Biochemist: Our target is NsrR, an HTH-type transcriptional repressor from Deinococcus, possibly one domain of it.
Target sequence: MQVTRFTDLSLRLLMHLMQTPDHSRATVQEVADRFNVPYNHLNKVAHALSKMGIIQGSKGKNGGIRLVKAPSEVRLGDLVRLTEPQADIIDCNIGPCPLRGNCKLKCVLVDAREAFYAKLNEYTLADVAATPFIQLEAQ
Starting nanobody: EVQLQASGGGLVQAGGSLRLSCAASRSIFGSIAMGWYRQAPGKQRELVASIGWTGTTEYPDSVKGRFAISRDNAENTVYLQMNSLKPEDTAVYYCNTEFPYEGDFWGQGTQVTVSS

Predicted complex (target, then binder):
């Protein structure tokens, strides 16, 4: 099981913003260059996070993006669930419990998914961003 | 698919108040933002209030201090409290919600008319 690229970039962007000393702002282009990812991919992520109210963007000389929601107030499971596709694990699109065997498997998989998010919700964004970045040579 | 039902519009005298409601057909907790927009005849639709997943609100200067957006996740409903109404606020008001993968969903709108 692997999180989507959108979730991965969301988490990386937020951790980068939390670890930028004295400058809670960065441009989307600067972060895209640092992560070696296309600007348009990261810009879509930044736009969604801004609409959620987690970051804020501004234009101009001191423009860029910054965190506006305290990382200790963002539960990791809630964030990952929001940035992941919300499609059902198994499509059971006709009435309640169509077949005993298939219905039971869906229930077990749904329970496992909810346990995954519940476990992540034991942590905040602040808890996972406490690890400092390793300094790398500029290339 | 999300269906949005906007209600609460009507005719009101200037200085009056109205409260708009927008009921969603499924949970709004998973949306990245909910908003109210308005469109007067001959004008483009414009944002009048938004509320993000974190509860952060935004308003244009034209309504700031007079309008307040709120949400009730348990009832899957978003509200717009409109106070100190002016004739310029006359428009059809639309609610919307955005989901990351499903895009934007719009209600049918409700008419607000403010007489002088």
């Amino acid at each position: 099981m692997q999180v989507t690229r959108f979730t991965d970039l969301s988490l990386r962007l937020l951790m980068h913003l939390m670890q930028t000393p004295d400058h809670s702002r960065a441009t989307v282009q600067e972060v895209a260059d640092r992560f070696n990812v296309p600007y348009n991919h990261l810009n879509k992520v930044a736009h969604a996070l801004s609409k959620m109210g987690i970051i804020q963007g501004s234009k101009g000389k001191n423009g860029g993006i910054r965190l506006v929601k305290a990382p200790s107030e963002v539960r990791l499971g809630d964030l990952v669930r929001l940035t992941e596709p919300q499609a059902d694990i198994i499509d059971c699109n006709i009435g309640p419990c169509p077949l005993r065997g298939n219905c039971k498997l869906k229930c077990v998989l749904v329970d496992a998914r909810e346990a995954f998010y519940a476990k992540l919700n034991e942590y905040t964004l602040a808890d996972v961003a406490a690890t400092p970045f390793i300094q790398l040579e500029a290339q | 698919e999300v269906q949005l039902q906007a209600s609460g519009g009507g005719l009101v005298q200037a200085g009056g108040s109205l409260r708009l409601s927008c009921a969603a057909s499924r949970s709004i907790f998973g949306s990245i933002a909910m908003g109210w927009y308005r469109q007067a005849p001959g004008k483009q639709r414009e944002l009048v209030a938004s509320i993000g997943w974190t509860g952060t609100t935004e308003y244009p200067d034209s309504v700031k201090g007079r309008f307040a957006i709120s949400r009730d996740n348990a009832e899957n409903t978003v509200y717009l409290q409109m106070n100190s109404l002016k004739p310029e606020d006359t428009a059809v008001y639309y609610c919307n919600t955005e989901f990351p993968y499903e895009g934007d969903f719009w209600g049918q709108g409700t008419q607000v008319t403010v007489s002088s």
All structures and outcomes here are computed; no effect has been tested at the bench.

Biochemist: Counting residues sequentially along each chain, take asparagine in place of Gly30, in the binder's CDR1. What does it do?

Structural biologist: It ranks about level with the template, which stays unchanged. Gly30 only grazes the target's Leu82. Asn30 reaches a little further, to Arg81, Leu82 and Gln86, but all three contacts are slight, which may be why so little changes. Nearby, the binder's Trp53 gains Leu79 while Ile32 loses its packing on Leu82.

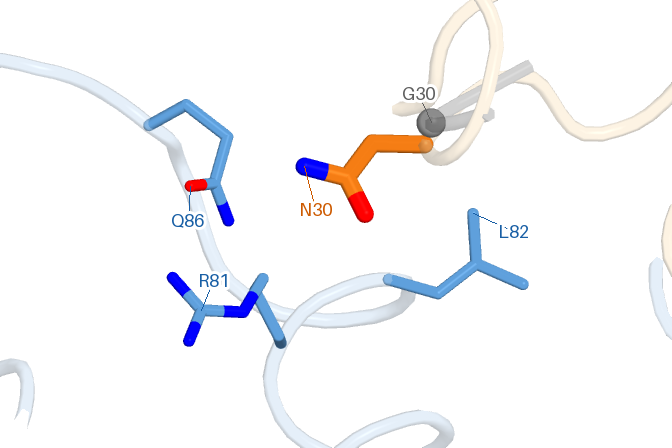
Gly30 (gray) replaced by asparagine (orange), with the target's Arg81, Leu82 and Gln86 in blue. In every panel, a dashed line is a polar contact in that particular model; the description keeps to bonds found in a majority of the models.

Biochemist: Next, methionine in place of Tyr101 in CDR3. What does tyrosine do there, and can methionine stand in?

Structural biologist: This replacement is predicted to weaken binding, so the template keeps its tyrosine. Tyr101 hydrogen-bonds to the target's Thr4 and to the backbone of Thr83, and lies against Thr83, Glu84 and Pro85. The model finds no reliable placement for the methionine mutant, so its new contacts can't be read. A likely reason is that methionine is greasy but has no hydroxyl to replace those hydrogen bonds.

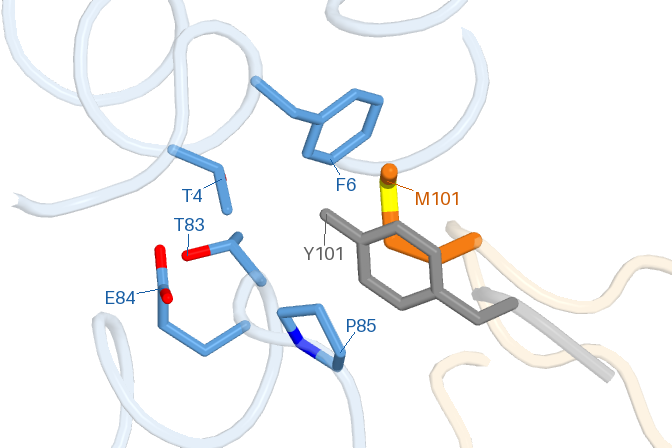
Tyr101 replaced by methionine, with the target's Thr4, Phe6, Thr83, Glu84 and Pro85.

Biochemist: Back in CDR1, consider serine in place of Phe29.

Structural biologist: That mutant ranks far higher and becomes the template. The contacts don't account for so large a gain: Phe29 only brushes the target's Asp78, and Ser29 only brushes Leu82. Perhaps a small polar side chain simply suits this sparsely contacted spot better than a large greasy one.

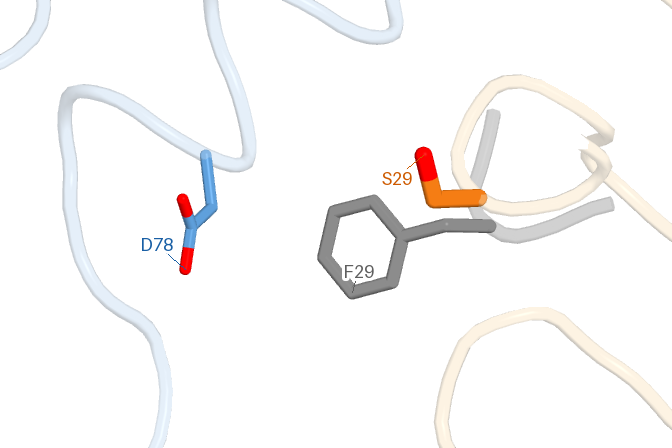
Phe29 replaced by serine, near the target's Asp78.

Biochemist: Ala33, also in CDR1, sits against the target's Lys51. What about glutamate in its place, an acid facing a base?

Structural biologist: It is expected to hurt badly, and the template stays as it was. Alanine offers a small surface that packs on Lys51; with glutamate, the model no longer gives a dependable pose. The binder's Glu98 already forms a salt bridge with that same lysine, so a second acid close by may bring repulsion as well as extra bulk.

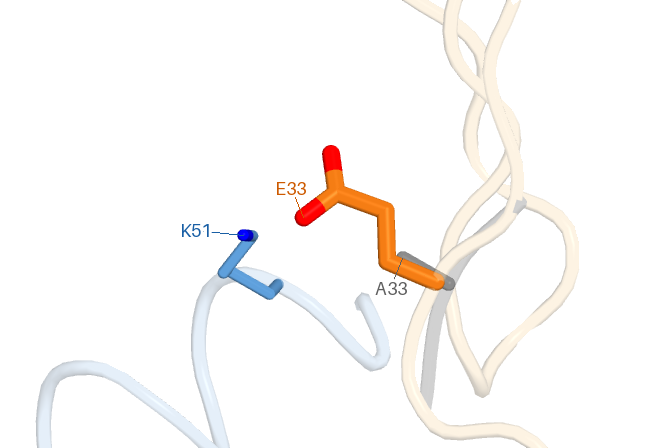
Ala33 replaced by glutamate, laid onto the template's pose, with the target's Lys51.

Biochemist: In CDR2, try alanine in place of Gly52, which lightly touches the target's Lys51 and Met52.

Structural biologist: Alone in this template, it is expected to reduce affinity, and glycine stays. Yet Ala52 packs on Met52, more contact than glycine made. Meanwhile, the binder's Ile32 trades Ala48 for Lys51. Nothing in that list clearly explains the loss; added contact isn't always added predicted affinity.

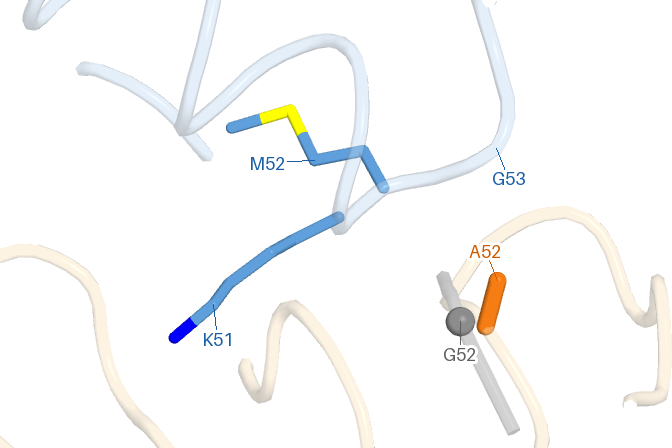
Gly52 replaced by alanine, with the target's Lys51, Met52 and Gly53.

Biochemist: Now three replacements together: asparagine for Gly30 again, valine in place of Thr54 in CDR2, and leucine in place of Pro100 in CDR3.

Structural biologist: The triple mutant is predicted to strengthen binding and becomes the template. Asn30 packs on the target's Arg81, though Gly30's backbone hydrogen bond to Gln86 goes. Thr54's side chain had hydrogen-bonded to the backbone of Met52 and Gly53; Val54 gives that up, keeps the backbone pairing with Met52, and packs on Gly53, Ile54 and Lys69. Leu100 packs on Phe6 and Thr83, where Pro100 made only faint contact with Leu82 and Gln86. Tyr101 loses its bond to Thr4, and Ile32 again swaps Ala48 for Lys51. Added greasy contact may outweigh the lost hydrogen bonds, but the three can't be credited separately.

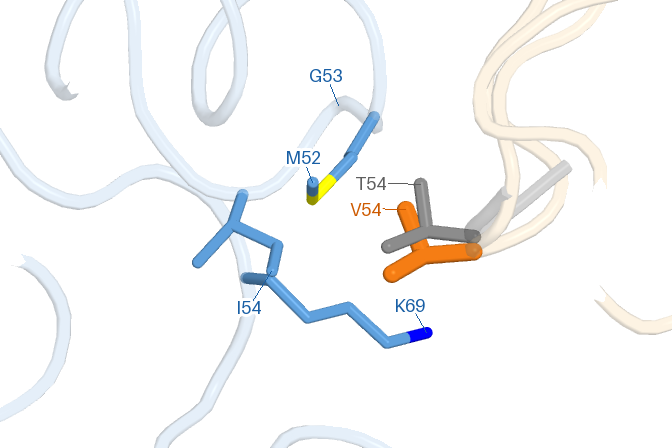
Thr54 replaced by valine, with the target's Met52, Gly53, Ile54 and Lys69.

Biochemist: Back to CDR2, with two larger side chains: tyrosine in place of Gly52 and arginine in place of Thr56.

Structural biologist: The pair ranks lower, so neither is kept. Tyr52 packs on the target's Lys51, Met52 and Gly53, well beyond glycine's light touch. Arg56 brushes Gly53, Ile55, Gln56 and Val68, where Thr56 brushed Met52 and Gly53. Contact grows, yet the prediction worsens; bulk at this close approach may carry a cost, though the pair doesn't show which replacement is to blame.

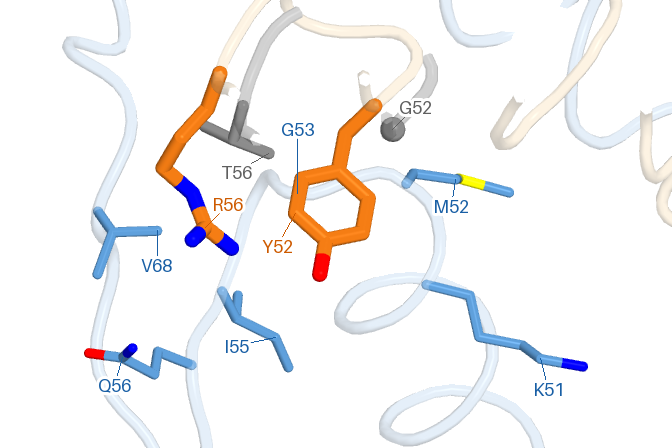
Gly52 replaced by tyrosine and Thr56 by arginine, with the target's Lys51, Met52, Gly53, Ile55, Gln56 and Val68.

Biochemist: What if alanine replaces Gly52 again, this time with serine in place of Met34 in CDR1?

Structural biologist: This mutant is expected to help, and it becomes the template. Ala52 packs on the target's Met52, as does Val54 now. Residue 34 has no steady contact with the target either way, so any effect of Ser34 would be indirect. Alanine ranked lower when tried alone, but the template has since changed at positions 30, 54 and 100 too. Whether Ser34 or that new setting makes the difference remains open.

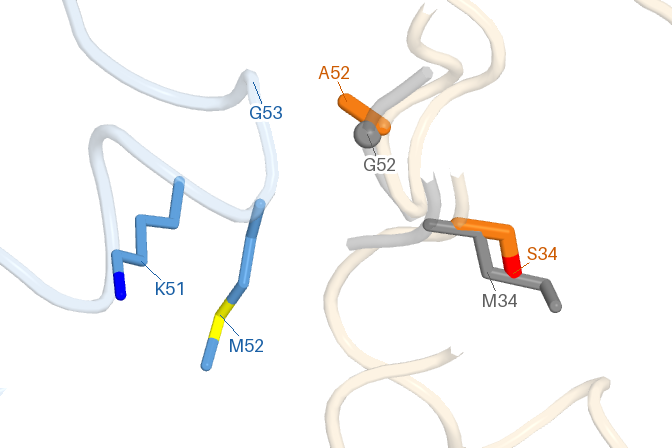
Gly52 replaced by alanine and Met34 by serine, with the target's Lys51, Met52 and Gly53.

Biochemist: How about serine in place of Thr56, at the edge of CDR2?

Structural biologist: Predicted affinity hardly moves, and the template keeps threonine. Thr56 has no steady contact in this template, and Ser56 merely grazes the target's Gly53. Both are small and carry a hydroxyl, which fits the flat result.

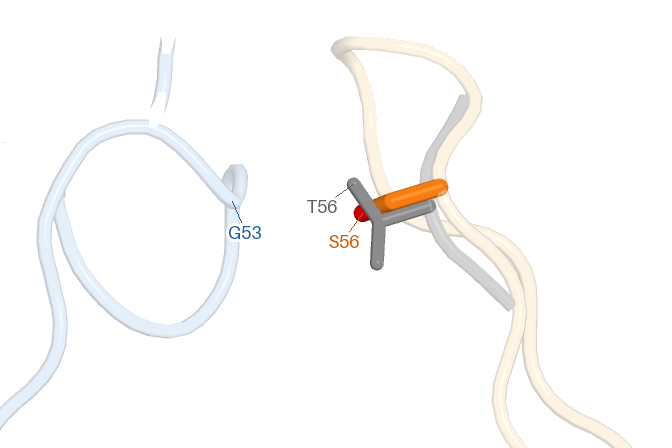
Thr56 replaced by serine, with the target's Gly53.

Biochemist: Another triple: isoleucine in place of Ala52, aspartate in place of Val54, and phenylalanine in place of Leu100. Aspartate would face the target's Lys69.

Structural biologist: Together they are predicted to weaken binding severely, and the template stands. Asp54 does form a salt bridge with Lys69, but loses valine's packing and its backbone pairing with Met52. Trp53 loses its own backbone pairing with Met52 too, keeping only a side-chain hydrogen bond to that residue's backbone. Ile52 still packs on Met52, while Phe100 touches Phe6, Val45, Ala48, Leu82 and Thr83. One new charge pair may not repay the lost backbone pairing, though the blame can't be divided among the three.

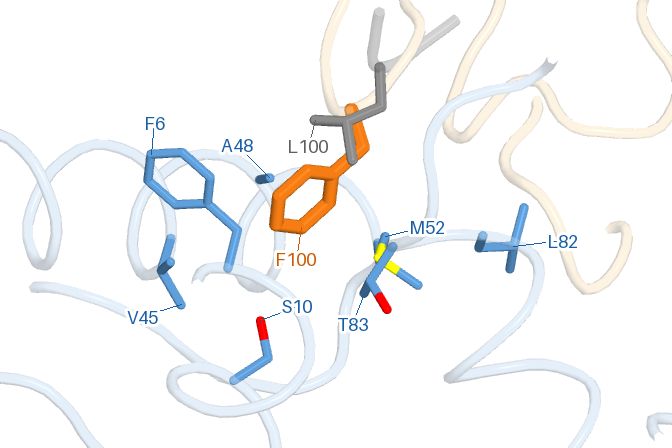
Leu100 replaced by phenylalanine, with the target's Phe6, Ser10, Val45, Ala48, Met52, Leu82 and Thr83.

Biochemist: Position 33 again, going smaller: glycine in place of Ala33.

Structural biologist: It makes no real difference to the ranking, and alanine stays. In this template Ala33 only skims the target's Lys51, and Gly33 has no steady contact, so there is little to lose.

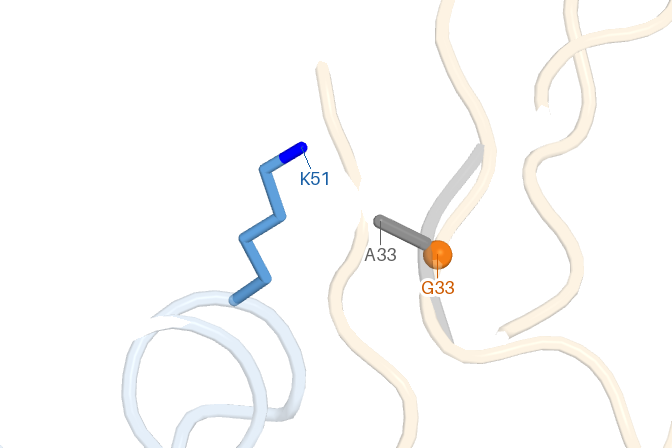
Ala33 replaced by glycine, near the target's Lys51.

Biochemist: Then serine for Thr56 once more, with aspartate in place of Glu98 and isoleucine in place of Phe99, both in CDR3.

Structural biologist: The mutant comes out roughly even with the template, which is retained. Asp98 keeps both the packing on the target's Lys51 and the salt bridge, so the shorter acid still serves. Residue 99 has no steady contact before or after, and Ser56 only brushes Gly53. Asn30 loses its packing on Arg81, without a visible penalty overall.

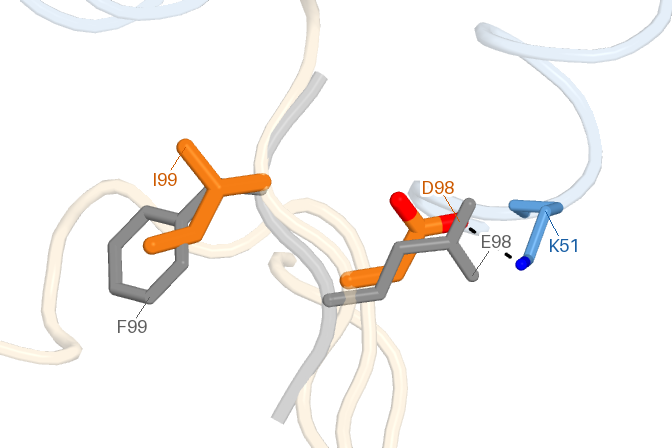
Glu98 replaced by aspartate and Phe99 by isoleucine, with the target's Lys51.

Biochemist: Consider asparagine in place of Ser31 and phenylalanine in place of Ile32, both in CDR1, plus glycine in place of Val54.

Structural biologist: This combination ranks far lower, and none of it is carried forward. Asn31 grazes the target's Leu82 just as serine did. Phe32 packs on Ala48, Met52 and Leu82, giving up Lys51. Gly54 keeps the backbone pairing with Met52 and adds a backbone hydrogen bond to Lys69, but has no side chain to pack. Trp53 also loses Val74 and Leu79, and Tyr101 loses its packing on Thr83. The lost greasy contact may matter most, but no single replacement can be singled out.

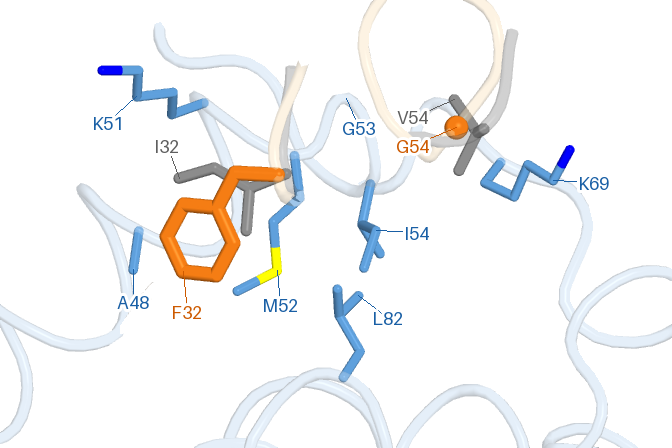
Ile32 replaced by phenylalanine and Val54 by glycine, with the target's Ala48, Lys51, Met52, Gly53, Ile54, Lys69 and Leu82.

Biochemist: And glutamine in place of Asn30, the same amide on a longer chain?

Structural biologist: No meaningful change is expected, so asparagine stays. Gln30 still packs on the target's Arg81 and adds Gln86. The similar chemistry fits the similar ranking.

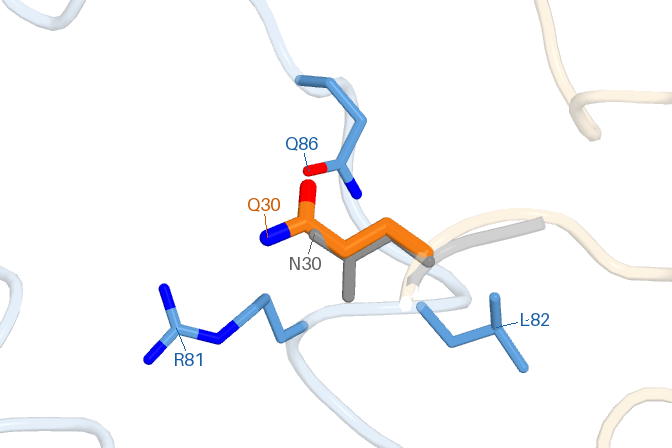
Asn30 replaced by glutamine, with the target's Arg81, Leu82 and Gln86.

Biochemist: Consider glutamine in place of Val54 together with isoleucine in place of Tyr101.

Structural biologist: The double mutant is expected to reduce affinity greatly, and the template is unchanged. Gln54 barely reaches the target's Lys69 and loses the backbone pairing with Met52. Ile101 packs on Phe6 and Pro85, but can't make tyrosine's hydrogen bond to the backbone of Thr83. The whole pose shifts: Trp53 loses its backbone pairing, and Ala52 its packing, on Met52. New contacts from Ser29 to Arg81 and from Leu100 to Ala48 and Lys51 don't make up for it. The two effects can't be separated.

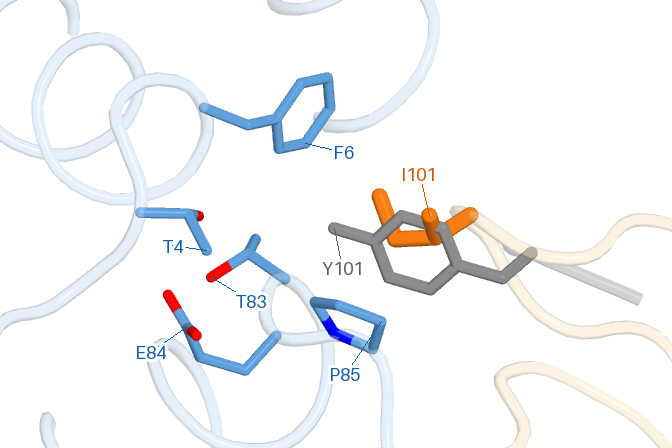
Tyr101 replaced by isoleucine, with the target's Thr4, Phe6, Thr83, Glu84 and Pro85.

Biochemist: So which design finishes on top?

Structural biologist: The template from the Ala52 and Ser34 mutant. It carries Ser29, Asn30, Ser34, Ala52, Val54 and Leu100, and is predicted to bind far more strongly than the start.
Final design: EVQLQASGGGLVQAGGSLRLSCAASRSISNSIASGWYRQAPGKQRELVASIAWVGTTEYPDSVKGRFAISRDNAENTVYLQMNSLKPEDTAVYYCNTEFLYEGDFWGQGTQVTVSS

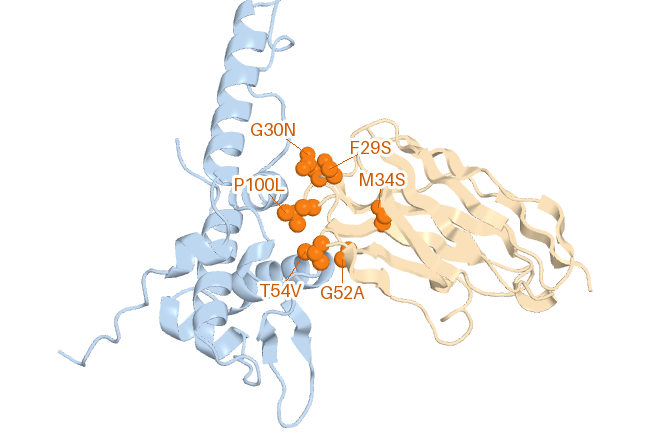
The whole final complex, target in pale blue and binder in pale orange, with side chains that differ from the start as orange spheres.

Biochemist: What, then, does this target want from a binder?

Structural biologist: The predictions favor a greasy center with polar anchors at its edges. Trp53, never varied here, packs on the target's Met52, Ile54, Val74, Asp78, Leu79 and Leu82, and pairs with Met52 through its backbone. Beside it, position 54 seems to want a compact greasy side chain: valine came in with a gain, while aspartate, glycine and glutamine each appeared in much weaker combinations. Ile32 and Leu100 add greasy contact; phenylalanine at either place appeared only in failing combinations, so that warning is tentative.

Position 98 wants an acid for Lys51, and aspartate seems to serve as well as glutamate. Position 101 wants tyrosine: methionine alone ranks lower, and isoleucine fared badly alongside Gln54. Keep position 33 small and uncharged. Position 52 is less settled, since alanine's result varied with its setting, and larger side chains appeared only in weaker combinations. Positions 30 and 56 tolerate modest changes, while serine at 29 brings a large predicted gain that the contacts don't explain.

Above all, avoid trading the backbone pairing with Met52 for a new charge or a longer side chain, and don't take more contacts as proof of a better design.